# Changing a minibinder against a Fluviicola DUF4349 domain-containing protein

The target is a DUF4349 domain-containing protein from Fluviicola.

Target sequence: MLRIMSFFLLLGIVTSCESKLGKFEEDVLFAKSTNDSVQVLLQQLDTNQVLKLRGKSKKMLLNFNIELGNDTLDIATAREIDGFIQAYRATDFFTTEIKQLRLAQQDQRERLQKLQSDIENAAGDRSTYYEHVQFERKEAEQIRSHSLILEKQFMDFKQSYEQFKPTFERFKAVH

Starting binder sequence: MSDNIVFVTREEAQPKSLKAFIALIKKLRALQAEGIGVSNPDDPDAEDDIEIFEFYQRIRKQLQ

In silico complex, binder last:
Amino acid sequence: MLRIMSFFLLLGIVTSCESKLGKFEEDVLFAKSTNDSVQVLLQQLDTNQVLKLRGKSKKMLLNFNIELGNDTLDIATAREIDGFIQAYRATDFFTTEIKQLRLAQQDQRERLQKLQSDIENAAGDRSTYYEHVQFERKEAEQIRSHSLILEKQFMDFKQSYEQFKPTFERFKAVH
Amino acid sequence: MSDNIVFVTREEAQPKSLKAFIALIKKLRALQAEGIGVSNPDDPDAEDDIEIFEFYQRIRKQLQ
């Protein structure tokens, strides 16, 4: 009886200690996985491609405005241009946003590597591990969330450009 | 000082933290939703962006 009760108490204590350390290690690994995914996503958001598409869009819009002069557009064409300009304006800070997200992602990568090493080696102030892990989880979520918004904005801009281009070509053909 | 366009300074465009940067972008998006133009200091074609913004306002007025 007593030996069985002592065994369960020892097992409970050991399991609890390993669960806490394992939880911190798991949370850091999850944040690193999120950070890796963001790195791939941001690499796919080529700033040169964005600038090129914005340049083409500026030329089309400026030319359309000049050729339109003081004339009024039919409602369907006006709605098309409105949608395209909205997609274009959503990218006004795209290059800056990508730059800042890349810096934040790279800085977090370095912090996560140090935090992982500290936890593995029980280094530093162990009482602060929870706060550091929670900060990095929140930071990773913010970087990922904003990067996904940029991905959608770029996809929507590309699609809107391809939809608007034939409308511009038809307009140019009669002017 | 344009009533319809906000110019972001170079200093504002380089915030010291991700939190400050996200807050700036949210503010700029809210201004854009109100129909206010925003100018990116890293965009060398600011005059073209003003002209496109004026064209946008003309299209929006027609759609009212």

All structures and binding outcomes here are computed rather than measured.

## Helix 2 and its neighbours

Would Y56T hurt how the starting binder sticks to the target?

Prediction: No, likely no real effect. Binder Tyr56 lies against target Ile85, Gln86 and Arg89, while threonine reaches only Ile85, suggesting that the ring is dispensable here. The starting sequence remains the working design.

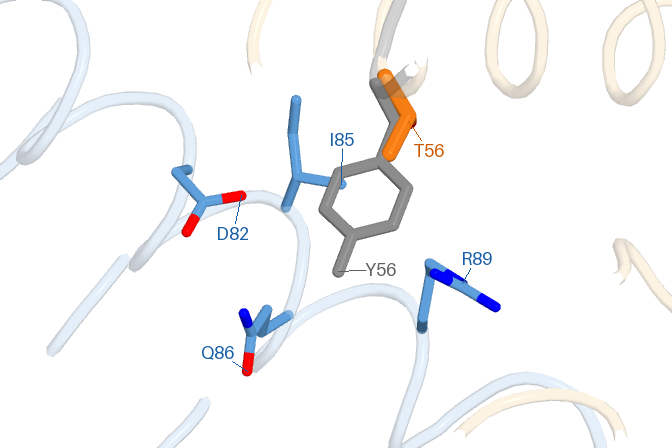
Y56T beside target Ile85, Gln86 and Arg89, with the old side chain gray, the new one orange and target residues blue. Dashes in these pictures mark polar contacts in a single prediction; the description keeps to bonds found in a majority of the models.

What is the expected affinity change for the I52A+F55I+Y56L mutant?

Prediction: A decrease. Binder Ala52 keeps target Tyr88 but gives up Lys58, Leu61 and Leu62. Ile55 trades target Ile81 for Leu61, and Leu56 trades target Gln86 for Asp82. All three side chains shrink, probably burying less nonpolar surface.

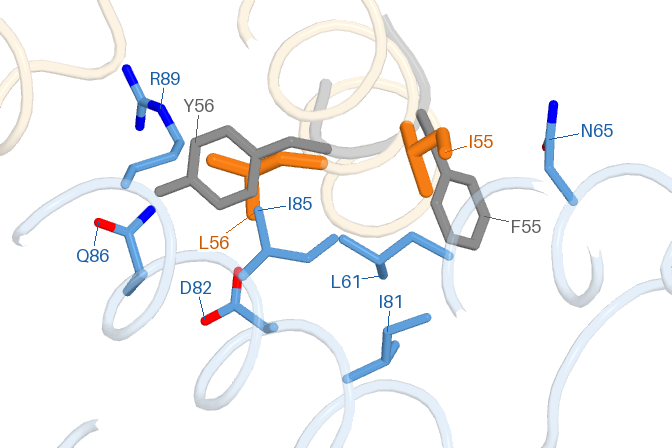
F55I+Y56L with target Leu61, Ile81, Asp82 and Gln86.

Is P15Q+F53W+I59F likely to hurt the interaction?

Prediction: Yes, it likely does. Binder Trp53 loses target Arg89, and Phe59 leaves target Asp82 for Leu73 and Ala78 while keeping Ile81. Position 15 only grazes target Gln100 either way. The larger rings may fit poorly, though neither is tested alone.

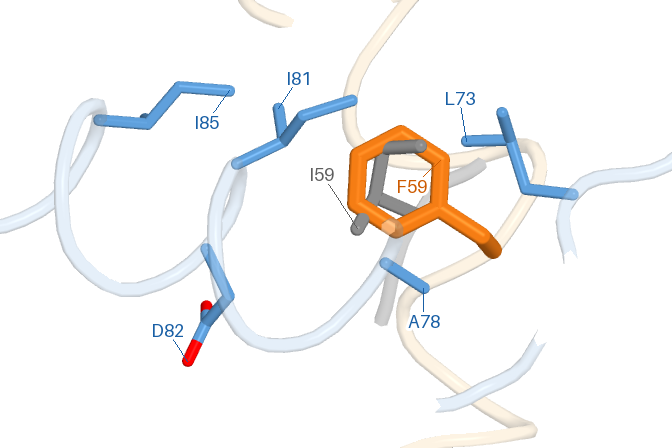
I59F with target Leu73, Ala78, Ile81 and Asp82.

Does I25D+D48Y+I59M favour or disfavour binding?

Prediction: It disfavours binding. Binder Ile25 rests on target Glu97 and His146, whereas aspartate brings a negative charge close to Glu97. That repulsion may outweigh the new packing of Tyr48 on target Lys58 and of Met59 on target Leu73.

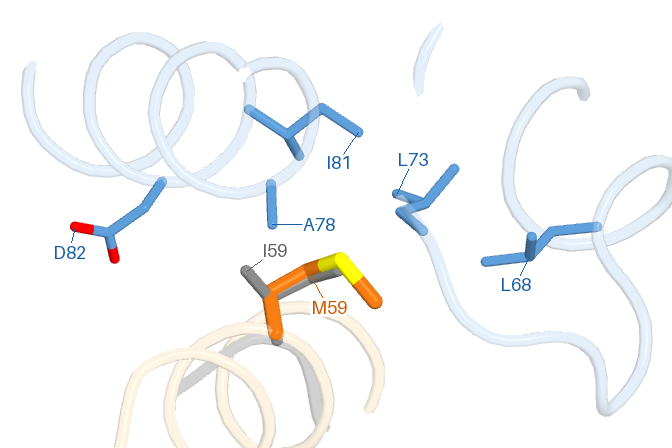
I59M with target Leu73, Ile81 and Asp82.

Does D49E weaken binding?

Prediction: No, it should strengthen it. Binder Glu49 keeps the salt bridge to target Lys58 and the hydrogen bond to Tyr88, and now also pairs with Arg54 and leans on Tyr88. The extra reach seems worth approaching the like charge of target Asp92. D49E joins the working design.

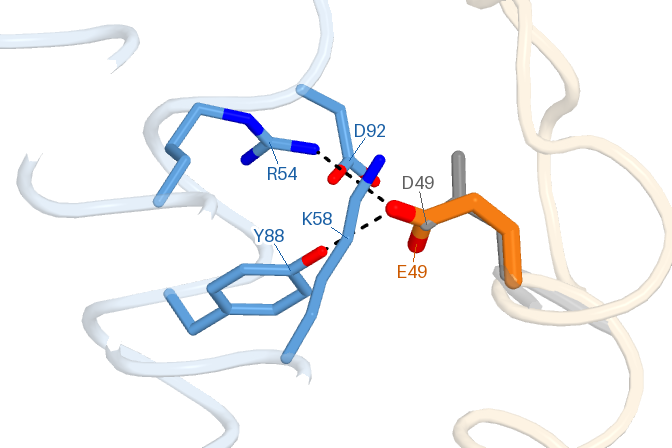
D49E with target Arg54, Lys58, Tyr88 and Asp92.

Does I59Q damage the interface?

Prediction: Yes, binding likely suffers greatly. Binder Ile59 nestles against target Ala78, Ile81 and Asp82, while glutamine only skims Leu68, Leu73 and Ala78. A polar amide is probably ill suited to this largely hydrophobic patch.

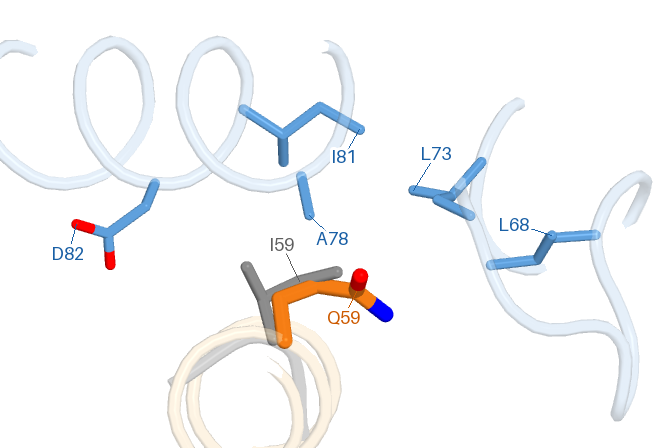
I59Q with target Leu68, Leu73, Ala78 and Ile81.

Would Q62E hurt the binder's hold on the target?

Prediction: No, likely no real effect. Binder Gln62 hydrogen-bonds to the backbone of target Leu73, and glutamate merely brushes that loop. The bond may be worth little because water can replace it.

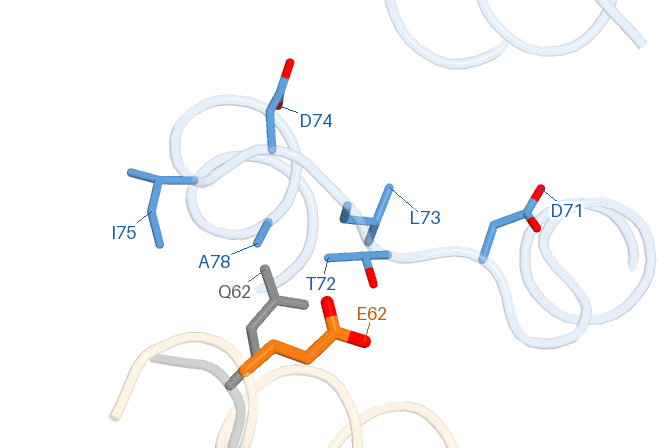
Q62E with target Asp71, Leu73 and Ile75.

What affinity change is expected for F55I alone?

Prediction: A decrease. Binder Phe55 spans target Asn65, Ile81 and Ile85; isoleucine meets Leu61 and Asn65 instead. A shorter, branched side chain probably fills this space between target helices less well than a ring.

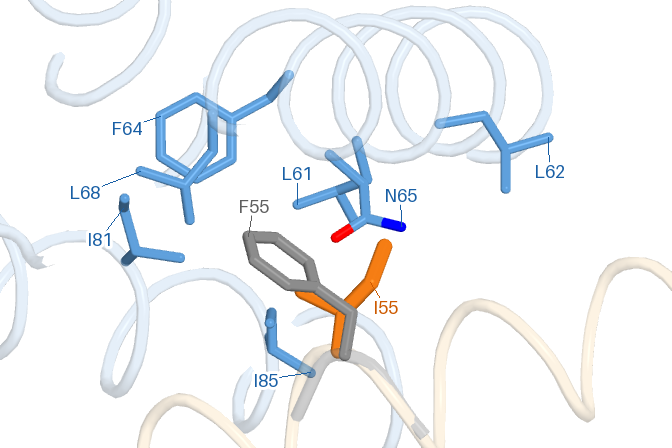
F55I with target Leu61, Asn65, Ile81 and Ile85.

## Around target Phe93 and Glu97

Is V8I+I25G+Y56L likely to hurt the interaction?

Prediction: Yes, it likely hurts it. Binder Ile8 retains target Phe93, and Leu56 sits against target Asp82 and Ile85, losing Gln86 and Arg89. Gly25 all but loses target Glu97 and His146. Glycine may also loosen helix 1, though its share of the loss is not isolated.

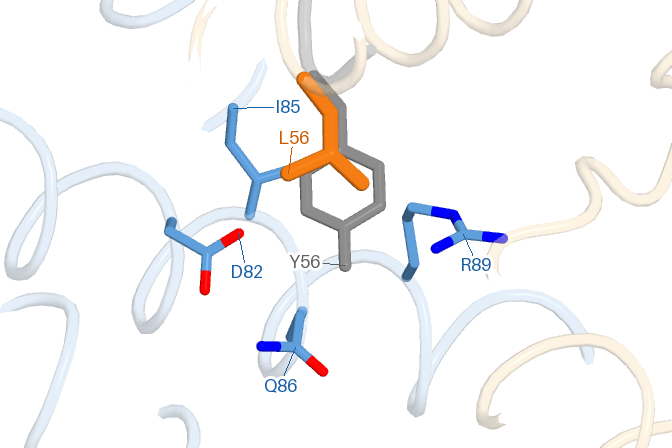
Y56L with target Asp82, Ile85, Gln86 and Arg89.

Does A13L favour or disfavour binding?

Prediction: It favours binding. In a binder loop, Ala13 scarcely reaches target Thr96 and Gln100. Leucine settles against target Phe93, plausibly extending the hydrophobic cluster around that ring. A13L is carried forward.

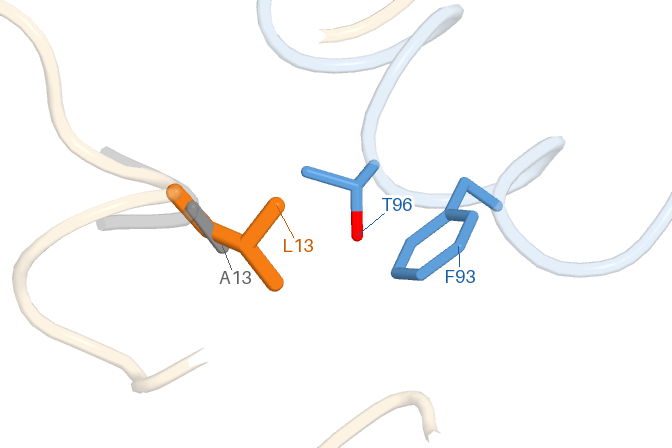
A13L with target Phe93 and Thr96.

Does R29K+S39I+F53Q weaken binding?

Prediction: No, it should strengthen it. Binder Lys29 preserves arginine's salt bridge to target Glu97 and hydrogen bond to Gln153, and adds packing against Phe93 and Gln153. Gln53 hydrogen-bonds to target Arg89, which phenylalanine hardly reaches in the working design. Ile39 makes no lasting contact. The credit cannot be divided, and all three changes are kept.

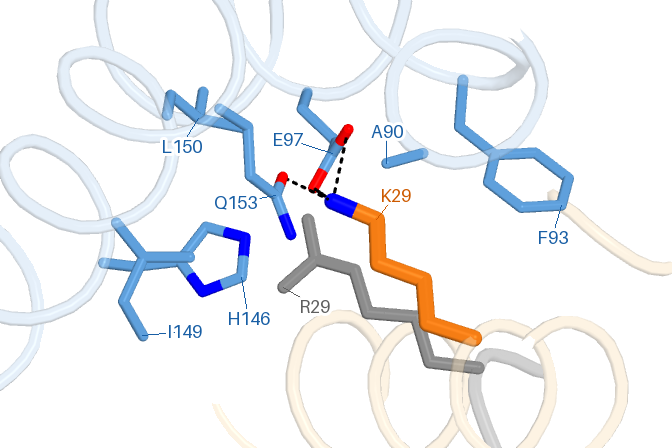
R29K with target Phe93, Glu97 and Gln153.

## Both binder helices and the adjoining loops

Does K19L+D45Q+F55Y damage the interface?

Prediction: No, binding likely holds. Binder Leu19 gains packing on target Gln142, while Gln45 replaces a salt bridge to target Lys58 with a hydrogen bond. Tyr55 leaves target Ile81 and Ile85 but lies against Leu61, Phe64 and Asn65, bonding to the Leu61 backbone. Gains and losses may cancel, and the mutant is not adopted.

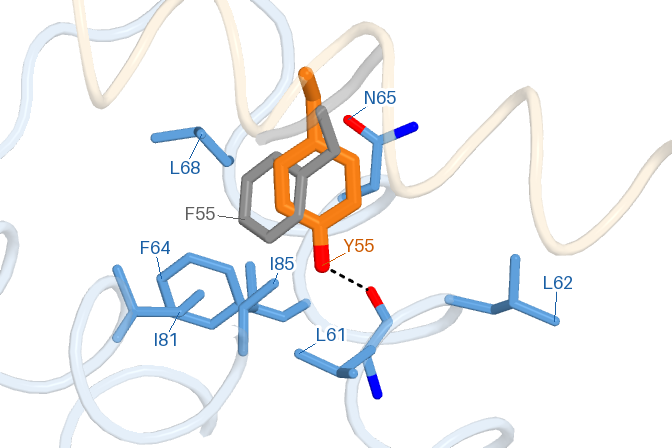
F55Y with target Leu61, Phe64, Asn65 and Ile85.

Would L13Y+F21I+F55Y hurt how the binder sticks?

Prediction: Yes, it is expected to hurt. Binder Tyr13 stays on target Phe93, and Tyr55 again bonds to the target Leu61 backbone. Ile21 keeps target Thr96 and Gln100 but loses Glu97. Since the previous mutant tolerates F55Y, positions 13 and 21 are the likelier causes.

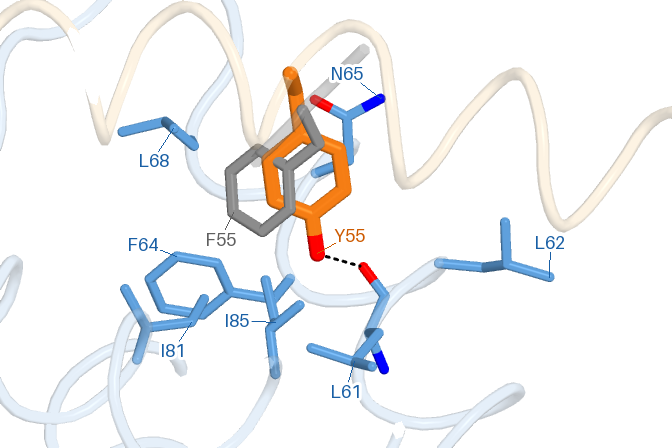
F55Y with target Leu61, Asn65 and Ile81.

What is the expected affinity change for K29F?

Prediction: None to speak of. Binder Phe29 keeps contact with target Phe93 but gives up the Glu97 salt bridge and the Gln153 hydrogen bond. Nonpolar packing may make up for them. Lys29 stays in the working design.

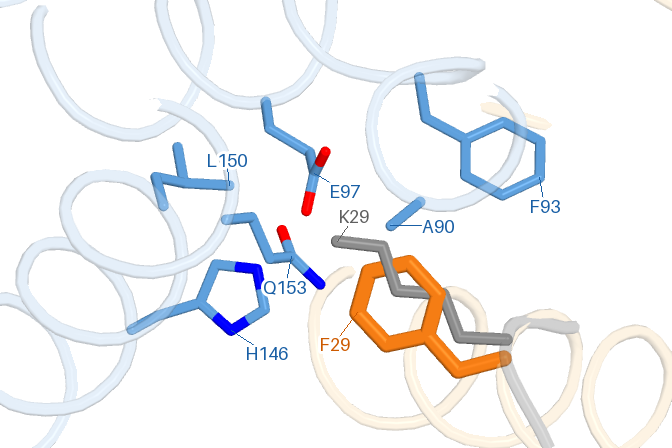
K29F with target Phe93, Glu97 and Gln153.

Is P15D likely to hurt the interaction?

Prediction: No, it probably stays the same. Binder Pro15 rests on target Gln100, and aspartate finds no regular partner, so this loop contact appears to contribute little.

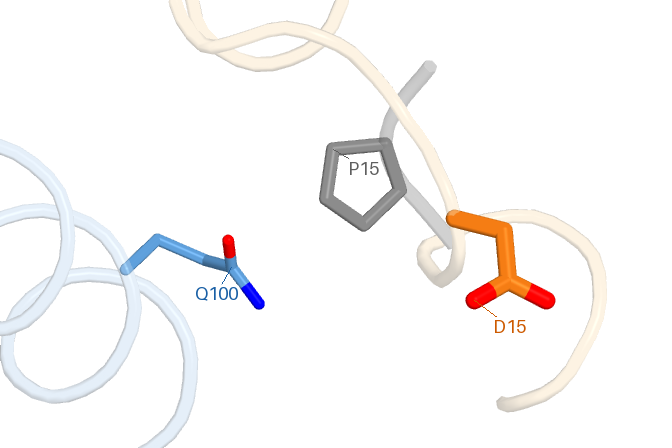
P15D with target Gln100.

Does I22Y+Q53W+L63Q favour or disfavour binding?

Prediction: It disfavours binding. Binder Tyr22 exchanges target Gln142 for Leu101, and Trp53 loses the hydrogen bond to target Arg89. Gln63 bonds to target Asp82 but gives up leucine's packing on Ile75 and Arg79. Any of these could contribute.

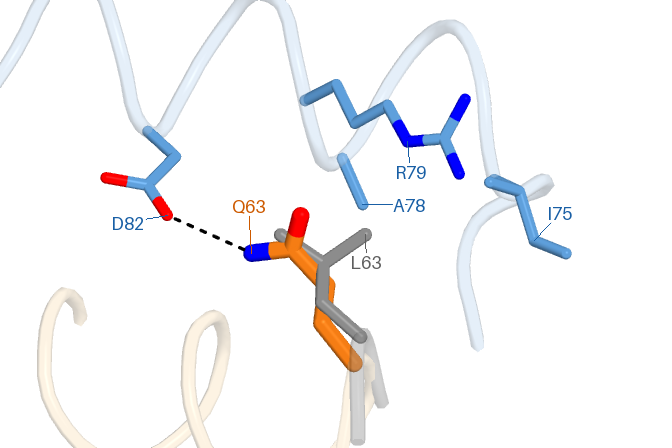
L63Q with target Ile75, Ala78, Arg79 and Asp82.

Does D45E+E49D+I52R weaken binding?

Prediction: Yes, it should. Binder Glu45 maintains the salt bridge to target Lys58, but the shorter Asp49 lets go of target Tyr88 and Arg89. Arg52 loses target Leu61 and Leu62 and sets a positive charge beside Lys58. Both lost contacts and repulsion are plausible causes.

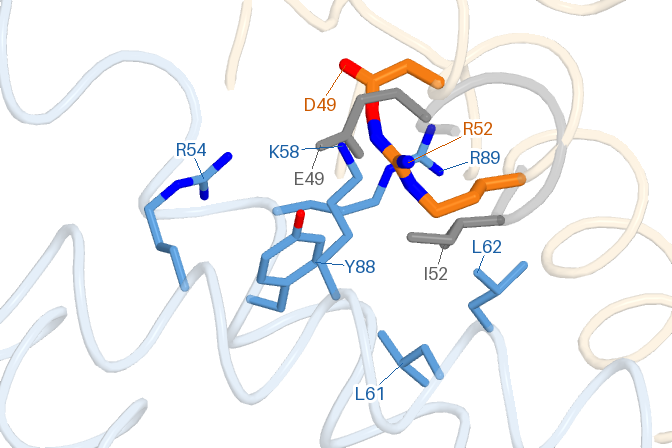
E49D+I52R with target Lys58, Leu61, Leu62, Tyr88 and Arg89.

Does R58N damage the interface?

Prediction: No, binding likely holds. Binder Arg58 hydrogen-bonds to target Asn65 and the Gly69 backbone, whereas asparagine just grazes Leu68. Those bonds may only repay the cost of holding a flexible arginine still.

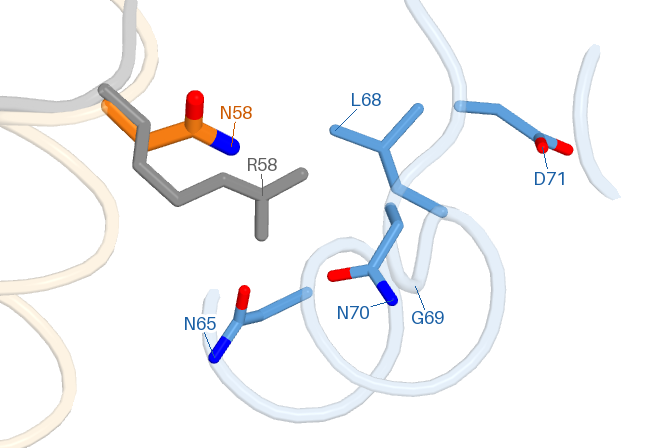
R58N with target Asn65, Leu68 and Gly69.

Would L28F+Q32V+D48E hurt the binder's grip?

Prediction: No, likely no real effect. Binder Phe28 still meets target Phe93. Val32 loses that ring and the hydrogen bonds to target Arg89 and Asp92, while Glu48 gains a salt bridge to target Lys58, perhaps compensating. The working design is unchanged.

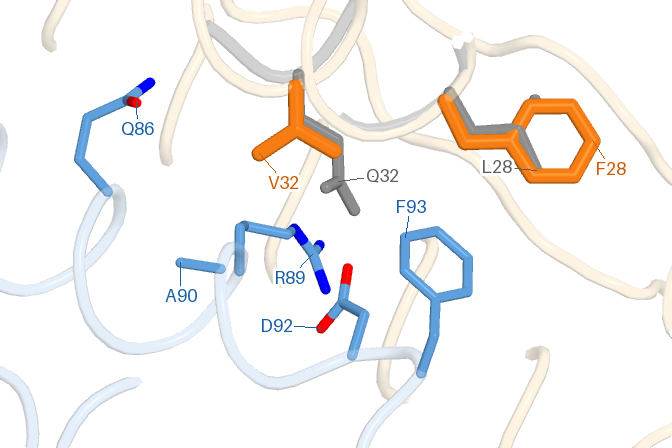
L28F+Q32V with target Arg89, Asp92 and Phe93.

## The whole interface

The best design carries A13L+R29K+S39I+D49E+F53Q and is predicted to bind far better than the start.

Its sequence: MSDNIVFVTREELQPKSLKAFIALIKKLKALQAEGIGVINPDDPDAEDEIEIQEFYQRIRKQLQ

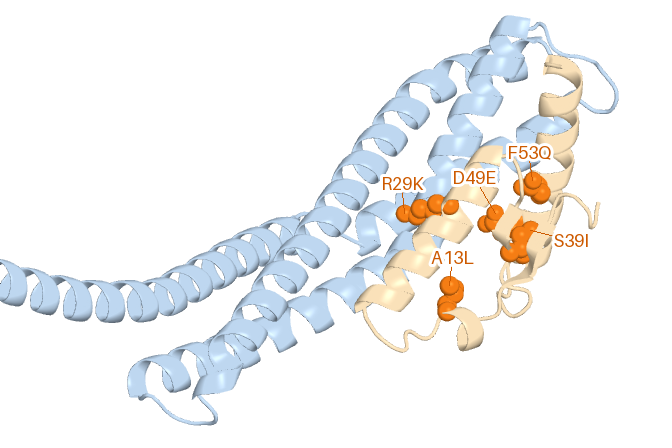
The final complex, with the target pale blue, the binder pale orange and side chains that differ from the start as orange spheres.

The predictions favour a hydrophobic face on binder helix 2. The clearest preferences are isoleucine at 59, against target Ala78 and Ile81, and an aromatic ring at 55, near target Asn65. Ile52 and Leu63 probably support them, though that evidence comes from combined changes. At 49, glutamate is preferred to aspartate beside target Tyr88 and the nearby basic residues.

Around target Phe93 and Glu97, the predictions favour leucine at binder position 13 and, less certainly, Phe21 and Ile25. Binder Lys29, Ile39 and Gln53 help as a group, although 29 also accepts phenylalanine. Positions 15, 56, 58 and 62 each tolerate a change that removes contacts.

They argue most strongly against glutamine at 59, and also against isoleucine at 55. Combined mutants further suggest avoiding very small side chains at 25 and 52, an acid at 25 facing target Glu97, and a base at 52 facing target Lys58.